# Tuning a nanobody against AdhR

The target is the bacterial HTH-type transcriptional regulator AdhR.

Target sequence: MNYSISQFAQLTGFTIYTLRYYEKEGILKSSRQANNHRYYSEDDIEWVKFITRLKETGMPLKKIKEYAALRNIGTSTSFERMNLLTEHYANLEKQILSLNEHLSNLKLKIQHYQEQLKMNTN

Starting nanobody, numbered sequentially along its chain: QLQLVESGGGLVQAGGSLRLSCTASGSVNSMGWFRQGPGKEREFVASISWSSGNTYYVDSVKGRFTISRDNAKNTLYLQMNSLKSEDTAVYYCAALTIYGNYAERHWGKGTRVTVSS

Co-folded model of the target and the binder:
């Protein structure tokens, strides 16, 4: 199924402005029909969803661009792309551990005030 | 222009060993080996990151092949042990260069490895 930029924006949830920015930065490539109109494929939808997950989990734009450049070469760069994702995974693990520690400390503080309120009898 | 020069291919009996070499003429981000058997498409064998030394191997060669690098000589090696007839192929050195937001894949001319029974 081929999609116009408007249809693609609707399906992915991005603004047309954001999609054109991704094209300018080399993150997204459009194809051209015989009438020189842009179109996008089902594979482009999955690609943008994947990039969005990387961005939302904190991968720097510079690394996302590097990943896209490697993908554009083809399957011969699978090792290098795997290395980028492995690094990102390790960074996410560190963030998860840090957030869990903060959550635990917050829970203890809430419990402190709960005990304080119980002692307020009389 | 980046140049890749392979050597070390040849005829070897099953169970034998060969060591492939590839020297790059300039800076690279990673290097690796691909191979193409008779009537088959080119397939990944092993790669190494030039800065970190991290390696990865296709399952069929794990435990038998060892990829390594010598940064001072700008040279990639593939030590191939316990060779099987299935390993018969032209082996291609591959390099990756990254410049800013651009990446380029470079290929050597290949070196032939023939494993006889």
């Amino acid at each position: 199924m081929n999609y116009s930029i408007s249809q693609f924006a609707q399906l992915t949830g991005f603004t047309i402005y954001t999609l054109r920015y991704y094209e300018k930065e080399g993150i997204l490539k459009s194809s051209r029909q015989a009438n020189n109109h842009r179109y996008y494929s089902e594979d482009d939808i999955e690609w943008v969803k994947f990039i969005t997950r990387l961005k939302e989990t904190g991968m720097p734009l510079k690394k996302i661009k590097e990943y896209a450049a490697l993908r554009n070469i083809g399957t011969s760069t699978s090792f290098e792309r795997m290395n980028l994702l492995t690094e990102h995974y390790a960074n996410l693990e560190k963030q998860i551990l840090s957030l869990n520690e903060h959550l635990s400390n917050l829970k203890l503080k809430i419990q402190h005030y709960q005990e304080q309120l119980k002692m307020n009898t009389n | 222009q980046l140049q890749l020069v392979e050597s070390g291919g040849g005829l070897v009996q099953a169970g034998g060993s060969l060591r492939l070499s590839c020297t790059a003429s300039g800076s690279v981000n990673s290097m690796g080996w691909f191979r193409q058997g008779p009537g088959k498409e080119r397939e990944f064998v092993a790669s190494i990151s030039w800065s970190s030394g991290n390696t990865y191997y296709v399952d069929s060669v794990k435990g038998r092949f060892t990829i390594s690098r010598d940064n001072a000589k700008n040279t990639l090696y593939l030590q191939m042990n316990s060779l099987k007839s299935e390993d018969t192929a032209v082996y291609y050195c591959a390099a990756l260069t990254i410049y800013g937001n651009y990446a380029e894949r470079h290929w050597g001319k290949g070196t032939r490895v023939t494993v006889s029974s």

All structures and binding outcomes here are computed, and only experiments could confirm them.

## Round 1: R105S

With R105S introduced, the binder's predicted affinity for the target falls. A long, positively charged side chain gives way to a short, neutral one. Neither version docks convincingly, so contacts cannot explain the drop. The starting design remains the current lead.

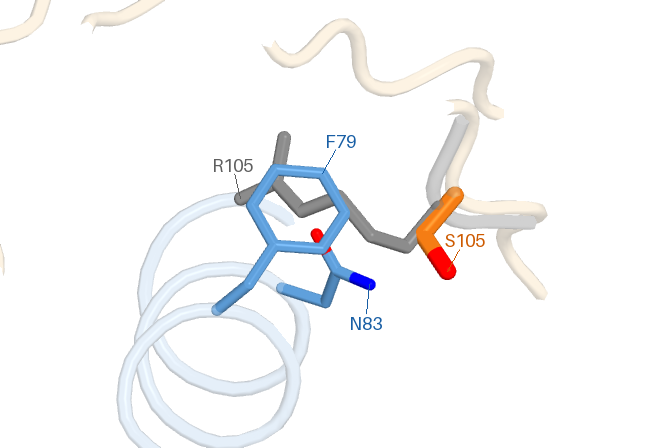
R105S near target F79 and N83, with the old binder laid onto the new pose (old side chain gray, new one orange, target residues blue). The close-ups each come from a single predicted structure, whose polar contacts are dashed; the description keeps to bonds found in a majority of the models.

## Round 2: A103L

In this model, A103L appears to leave the binder worse at binding the target. Leucine adds hydrophobic bulk, but with no reliable placement before or after, the cause is unclear. Alanine stays.

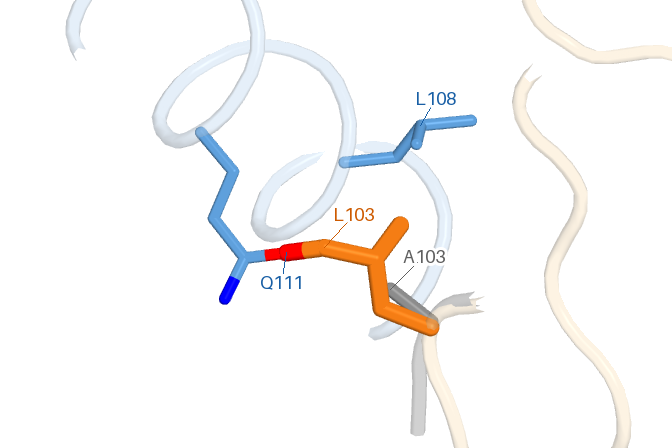
A103L near target L108 and Q111, with the old binder laid onto the new pose.

## Round 3: N29Y

The N29Y variant's predicted grip on the target is tighter than before. The binder now has a well-defined pose, in which its Y29 hydrogen-bonds to target E66 and rests against E66, L70 and E80. Tyrosine probably suits this mixed surface because its ring can cover nonpolar atoms while its hydroxyl reaches a carboxylate. This variant becomes the current lead.

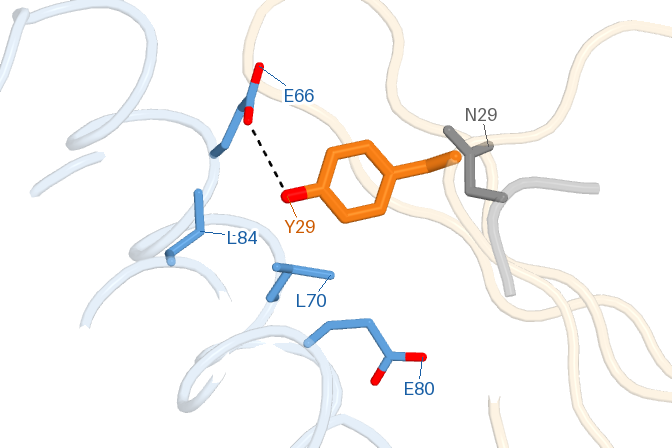
N29Y with target E66, L70, E80 and L84.

## Round 4: R105Q

Against the current lead, the computed binding outcome for R105Q is a wash. Arginine lies against target I73 and hydrogen-bonds to both the side chain and backbone of S76. Glutamine keeps all but the backbone bond, while binder S47 gains a hydrogen bond to target E80. These changes may offset each other, and R105 is retained.

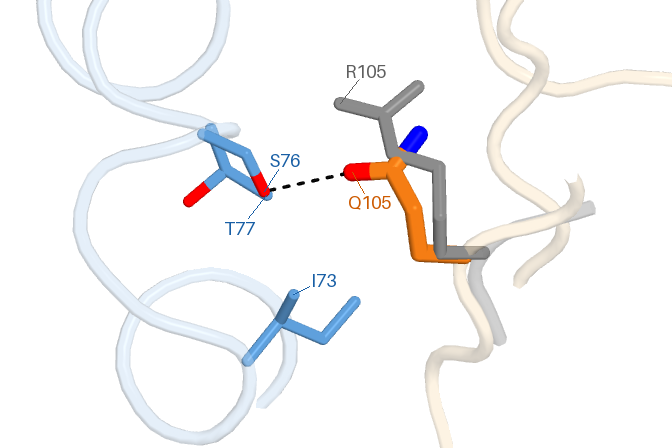
R105Q with target I73, S76 and T77.

## Round 5: N101W

With N101W introduced, predicted affinity falls sharply. Asparagine hydrogen-bonds to the backbone of target E25, whereas the tryptophan variant has no dependable pose. The large ring may not fit where the small amide does. The substitution is dropped.

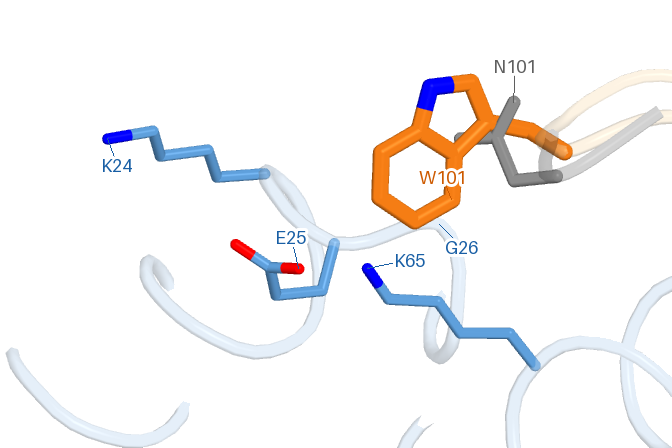
N101W with target K24, E25, G26 and K65.

## Round 6: N54L

In this model, N54L appears to weaken binding. Binder N54 hydrogen-bonds to target N83, and with leucine the docking becomes uncertain. Leucine is similar in size but cannot make that bond, which suggests that polarity matters here. N54 stays.

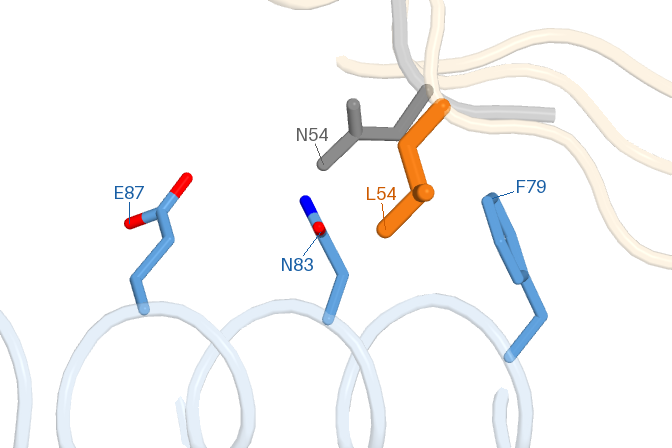
N54L with target F79, N83 and E87.

## Round 7: T55M

The T55M variant's modelled grip is no tighter or looser than before. Threonine only grazes target F79, and the longer methionine does the same, so this position seems peripheral. The current lead keeps T55.

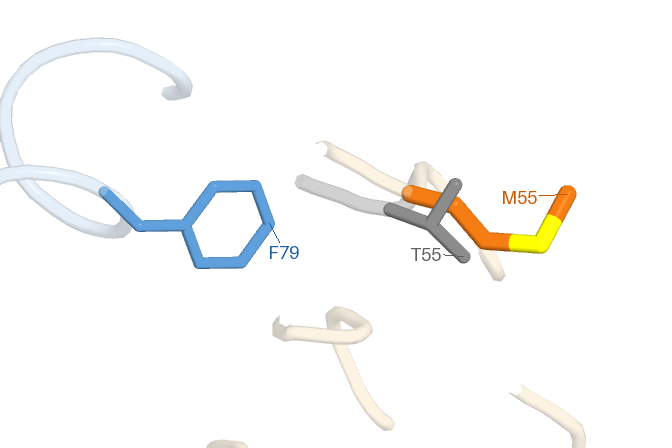
T55M with target F79.

## Round 8: S30Y

Compared with the current lead, S30Y is a predicted loss in binding. Binder S30 sits against target E80 and hydrogen-bonds to it, while the tyrosine variant cannot be placed reliably. Tyrosine also has a hydroxyl, but presumably holds it too far out to take serine's role. Serine is kept.

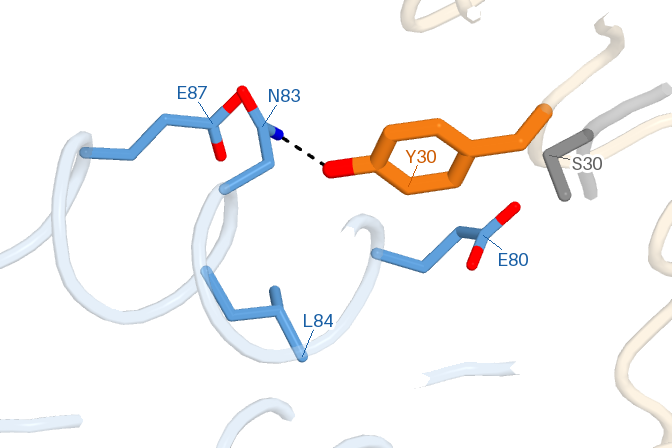
S30Y with target E80, N83, L84 and E87.

## Round 9: S49T

With S49T introduced, computed affinity holds steady. Serine only brushes target F79 and N83, while threonine's extra methyl group brings fuller contact with both. Elsewhere, binder S47 gains a hydrogen bond to target E80, and binder Y29 loses its packing against target E66. The trade seems even, and the substitution is not adopted.

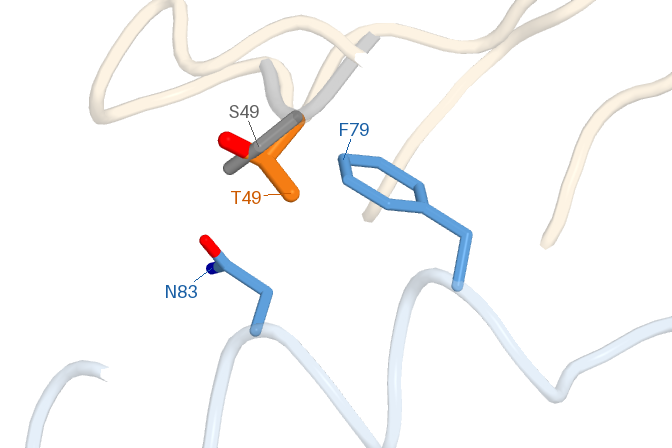
S49T with target F79 and N83.

## Round 10: S30G

In this model, S30G appears to make the nanobody a poorer binder. Glycine removes the side chain that hydrogen-bonds to target E80, and no convincing pose remains. Since enlarging and removing this side chain both hurt, a small hydrogen-bond donor is probably what fits. S30 stays.

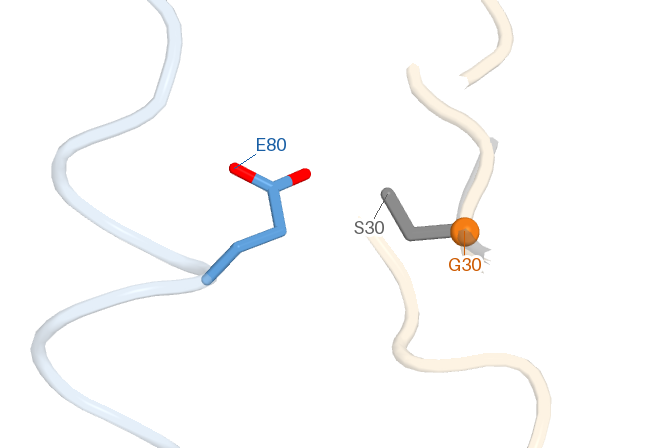
S30G with target E80, the variant laid onto the earlier design's pose.

## Round 11: Y29L+S49A

The Y29L+S49A variant's predicted grip is looser than before. Leucine cannot supply Y29's hydrogen bond to target E66, and alanine trims a side chain that scarcely reaches target F79 and N83. Losing the tyrosine is a plausible cause, but the new pose is uncertain and the two effects cannot be separated. Neither substitution is kept.

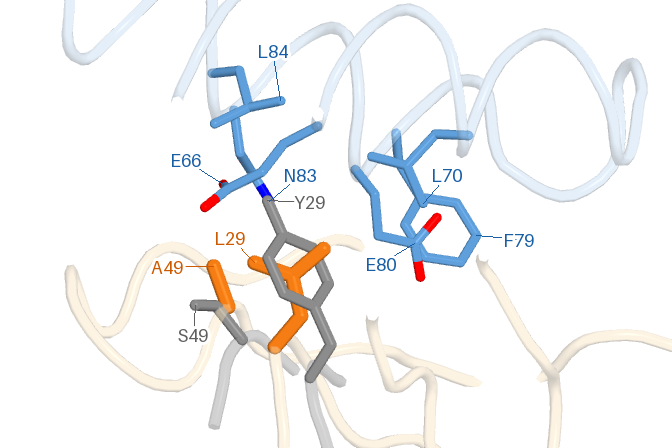
Y29L+S49A with target E66, L70, F79, E80, N83 and L84.

## Round 12: I98F

Relative to the current lead, the computed binding outcome for I98F is a gain. Isoleucine contacts target E66 and L70, and phenylalanine keeps both while reaching A69. Its broad ring likely covers this helical surface better.

The gain comes even though binder Y29 stops packing against target E66, binder L96 stops packing against target T77, and binder N101 loses its bond to the target E25 backbone. That bond therefore looks dispensable, which makes bulk the likelier problem with N101W. F98 joins the current lead.

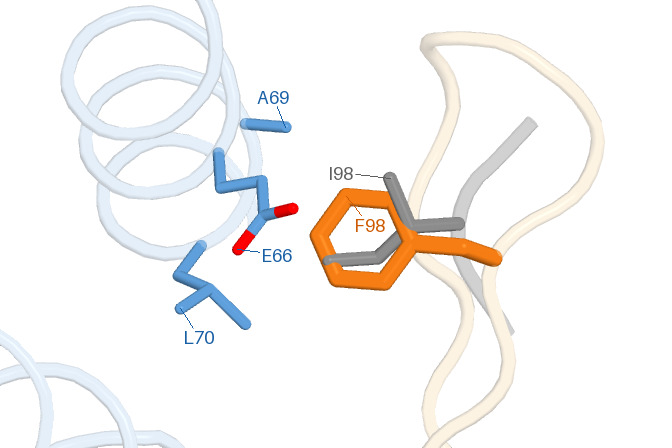
I98F with target E66, A69 and L70.

## Round 13: S49M

With S49M introduced, predicted affinity rises. Where serine skims target F79 and N83, methionine nestles against both and extends to E80. Binder L96 also regains contact with target T77, and binder R105 picks up a hydrogen bond to target S76. Threonine made no net difference in an earlier background, so methionine's longer, flexible reach may be what counts. M49 is carried forward.

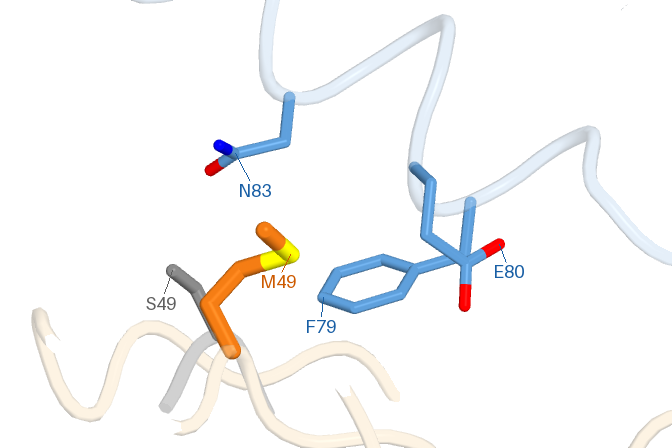
S49M with target F79, E80 and N83.

## Round 14: Y29G+Y56T

In this model, Y29G+Y56T appears to leave the binder far worse at binding the target. In the current lead, Y29 hydrogen-bonds to target E66 and leans on E80, while binder Y56 lies against target F79 and M82. Without the two rings, there is no trustworthy pose. Lost aromatic packing probably contributes, though neither substitution can be blamed alone. Both tyrosines stay.

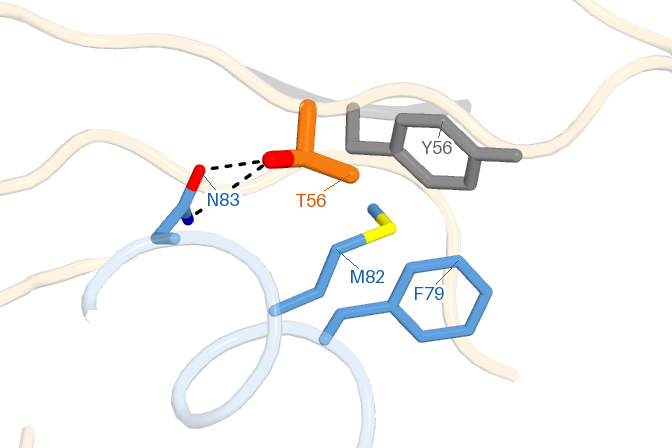
Y56T with target F79, M82 and N83.

## Round 15: R105T

The R105T variant's predicted grip is much looser than before. In the current lead, arginine contacts target I73 and S76, hydrogen-bonds to the S76 side chain and backbone, and forms a salt bridge with target E80. Threonine makes only glancing contact with target I73, S76 and T77.

Reach seems important, since short serine also hurt while the longer glutamine was tolerated. Glutamine, however, was tested in a lead without the salt bridge, so charge may now matter too. R105 is retained.

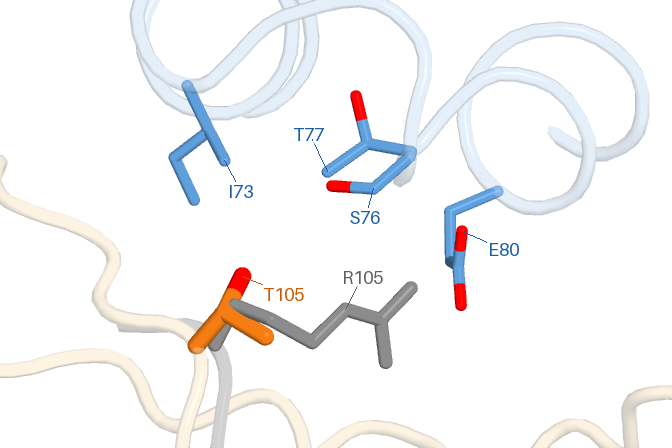
R105T with target I73, S76, T77 and E80.

## Round 16: S47G+L96V

Set against the current lead, S47G+L96V is a predicted gain in binding. Binder S47 rests against target F79, which glycine hardly reaches. Binder L96 contacts target L70, T77 and E80, whereas valine keeps only E80. Reduced contact does not explain an improvement. Smaller side chains might let their neighbors settle, but that is conjecture, and neither substitution can take the credit alone. Both are kept.

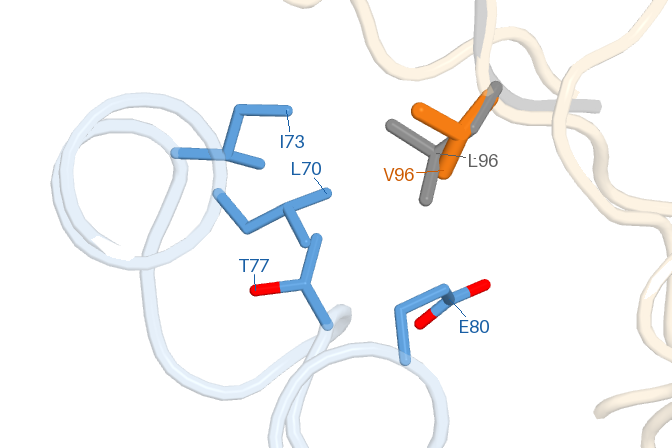
L96V with target L70, I73, T77 and E80.

## The best design

The best design overall is N29Y+S47G+S49M+L96V+I98F. It is predicted to bind far better than the starting nanobody, and its interface is modelled with confidence.

Final sequence: QLQLVESGGGLVQAGGSLRLSCTASGSVYSMGWFRQGPGKEREFVAGIMWSSGNTYYVDSVKGRFTISRDNAKNTLYLQMNSLKSEDTAVYYCAAVTFYGNYAERHWGKGTRVTVSS

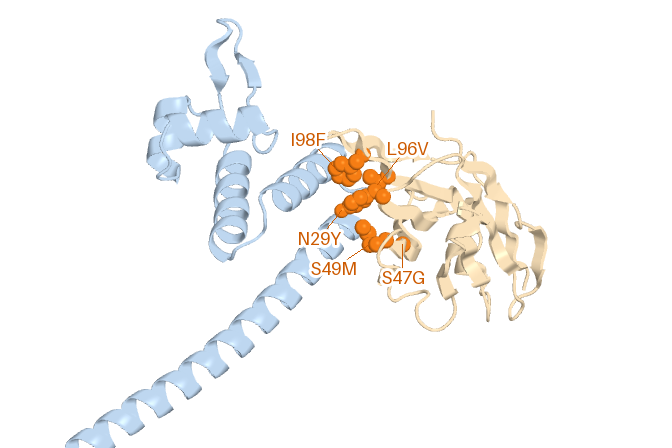
The final complex, with the target pale blue, the binder pale orange and the side chains that differ from the start as orange spheres.

## What AdhR wants from a binder

The predictions favor aromatic side chains against the target's helical surface at E66, A69 and L70: a hydrogen-bonding tyrosine at binder position 29 and phenylalanine at 98. Around target F79, E80 and N83, they favor a long, flexible, nonpolar residue such as methionine at binder position 49. Binder Y56 covers target F79 and M82 nearby, though its contribution was never isolated.

The favored polar contacts seem to depend on length. A small serine at binder position 30 meets target E80, asparagine at 54 meets target N83, and a long arginine at 105 spans target I73, S76 and E80. Glycine at binder position 47 and valine at 96 are favored as a pair.

The predictions argue against adding bulk at binder positions 30 and 101, and at 103 on the weaker evidence of the poorly docked starting design. They also disfavor removing the hydrogen-bonding group at 30 or 54, shortening 105 to serine or threonine, and stripping the rings from 29 and 56 together.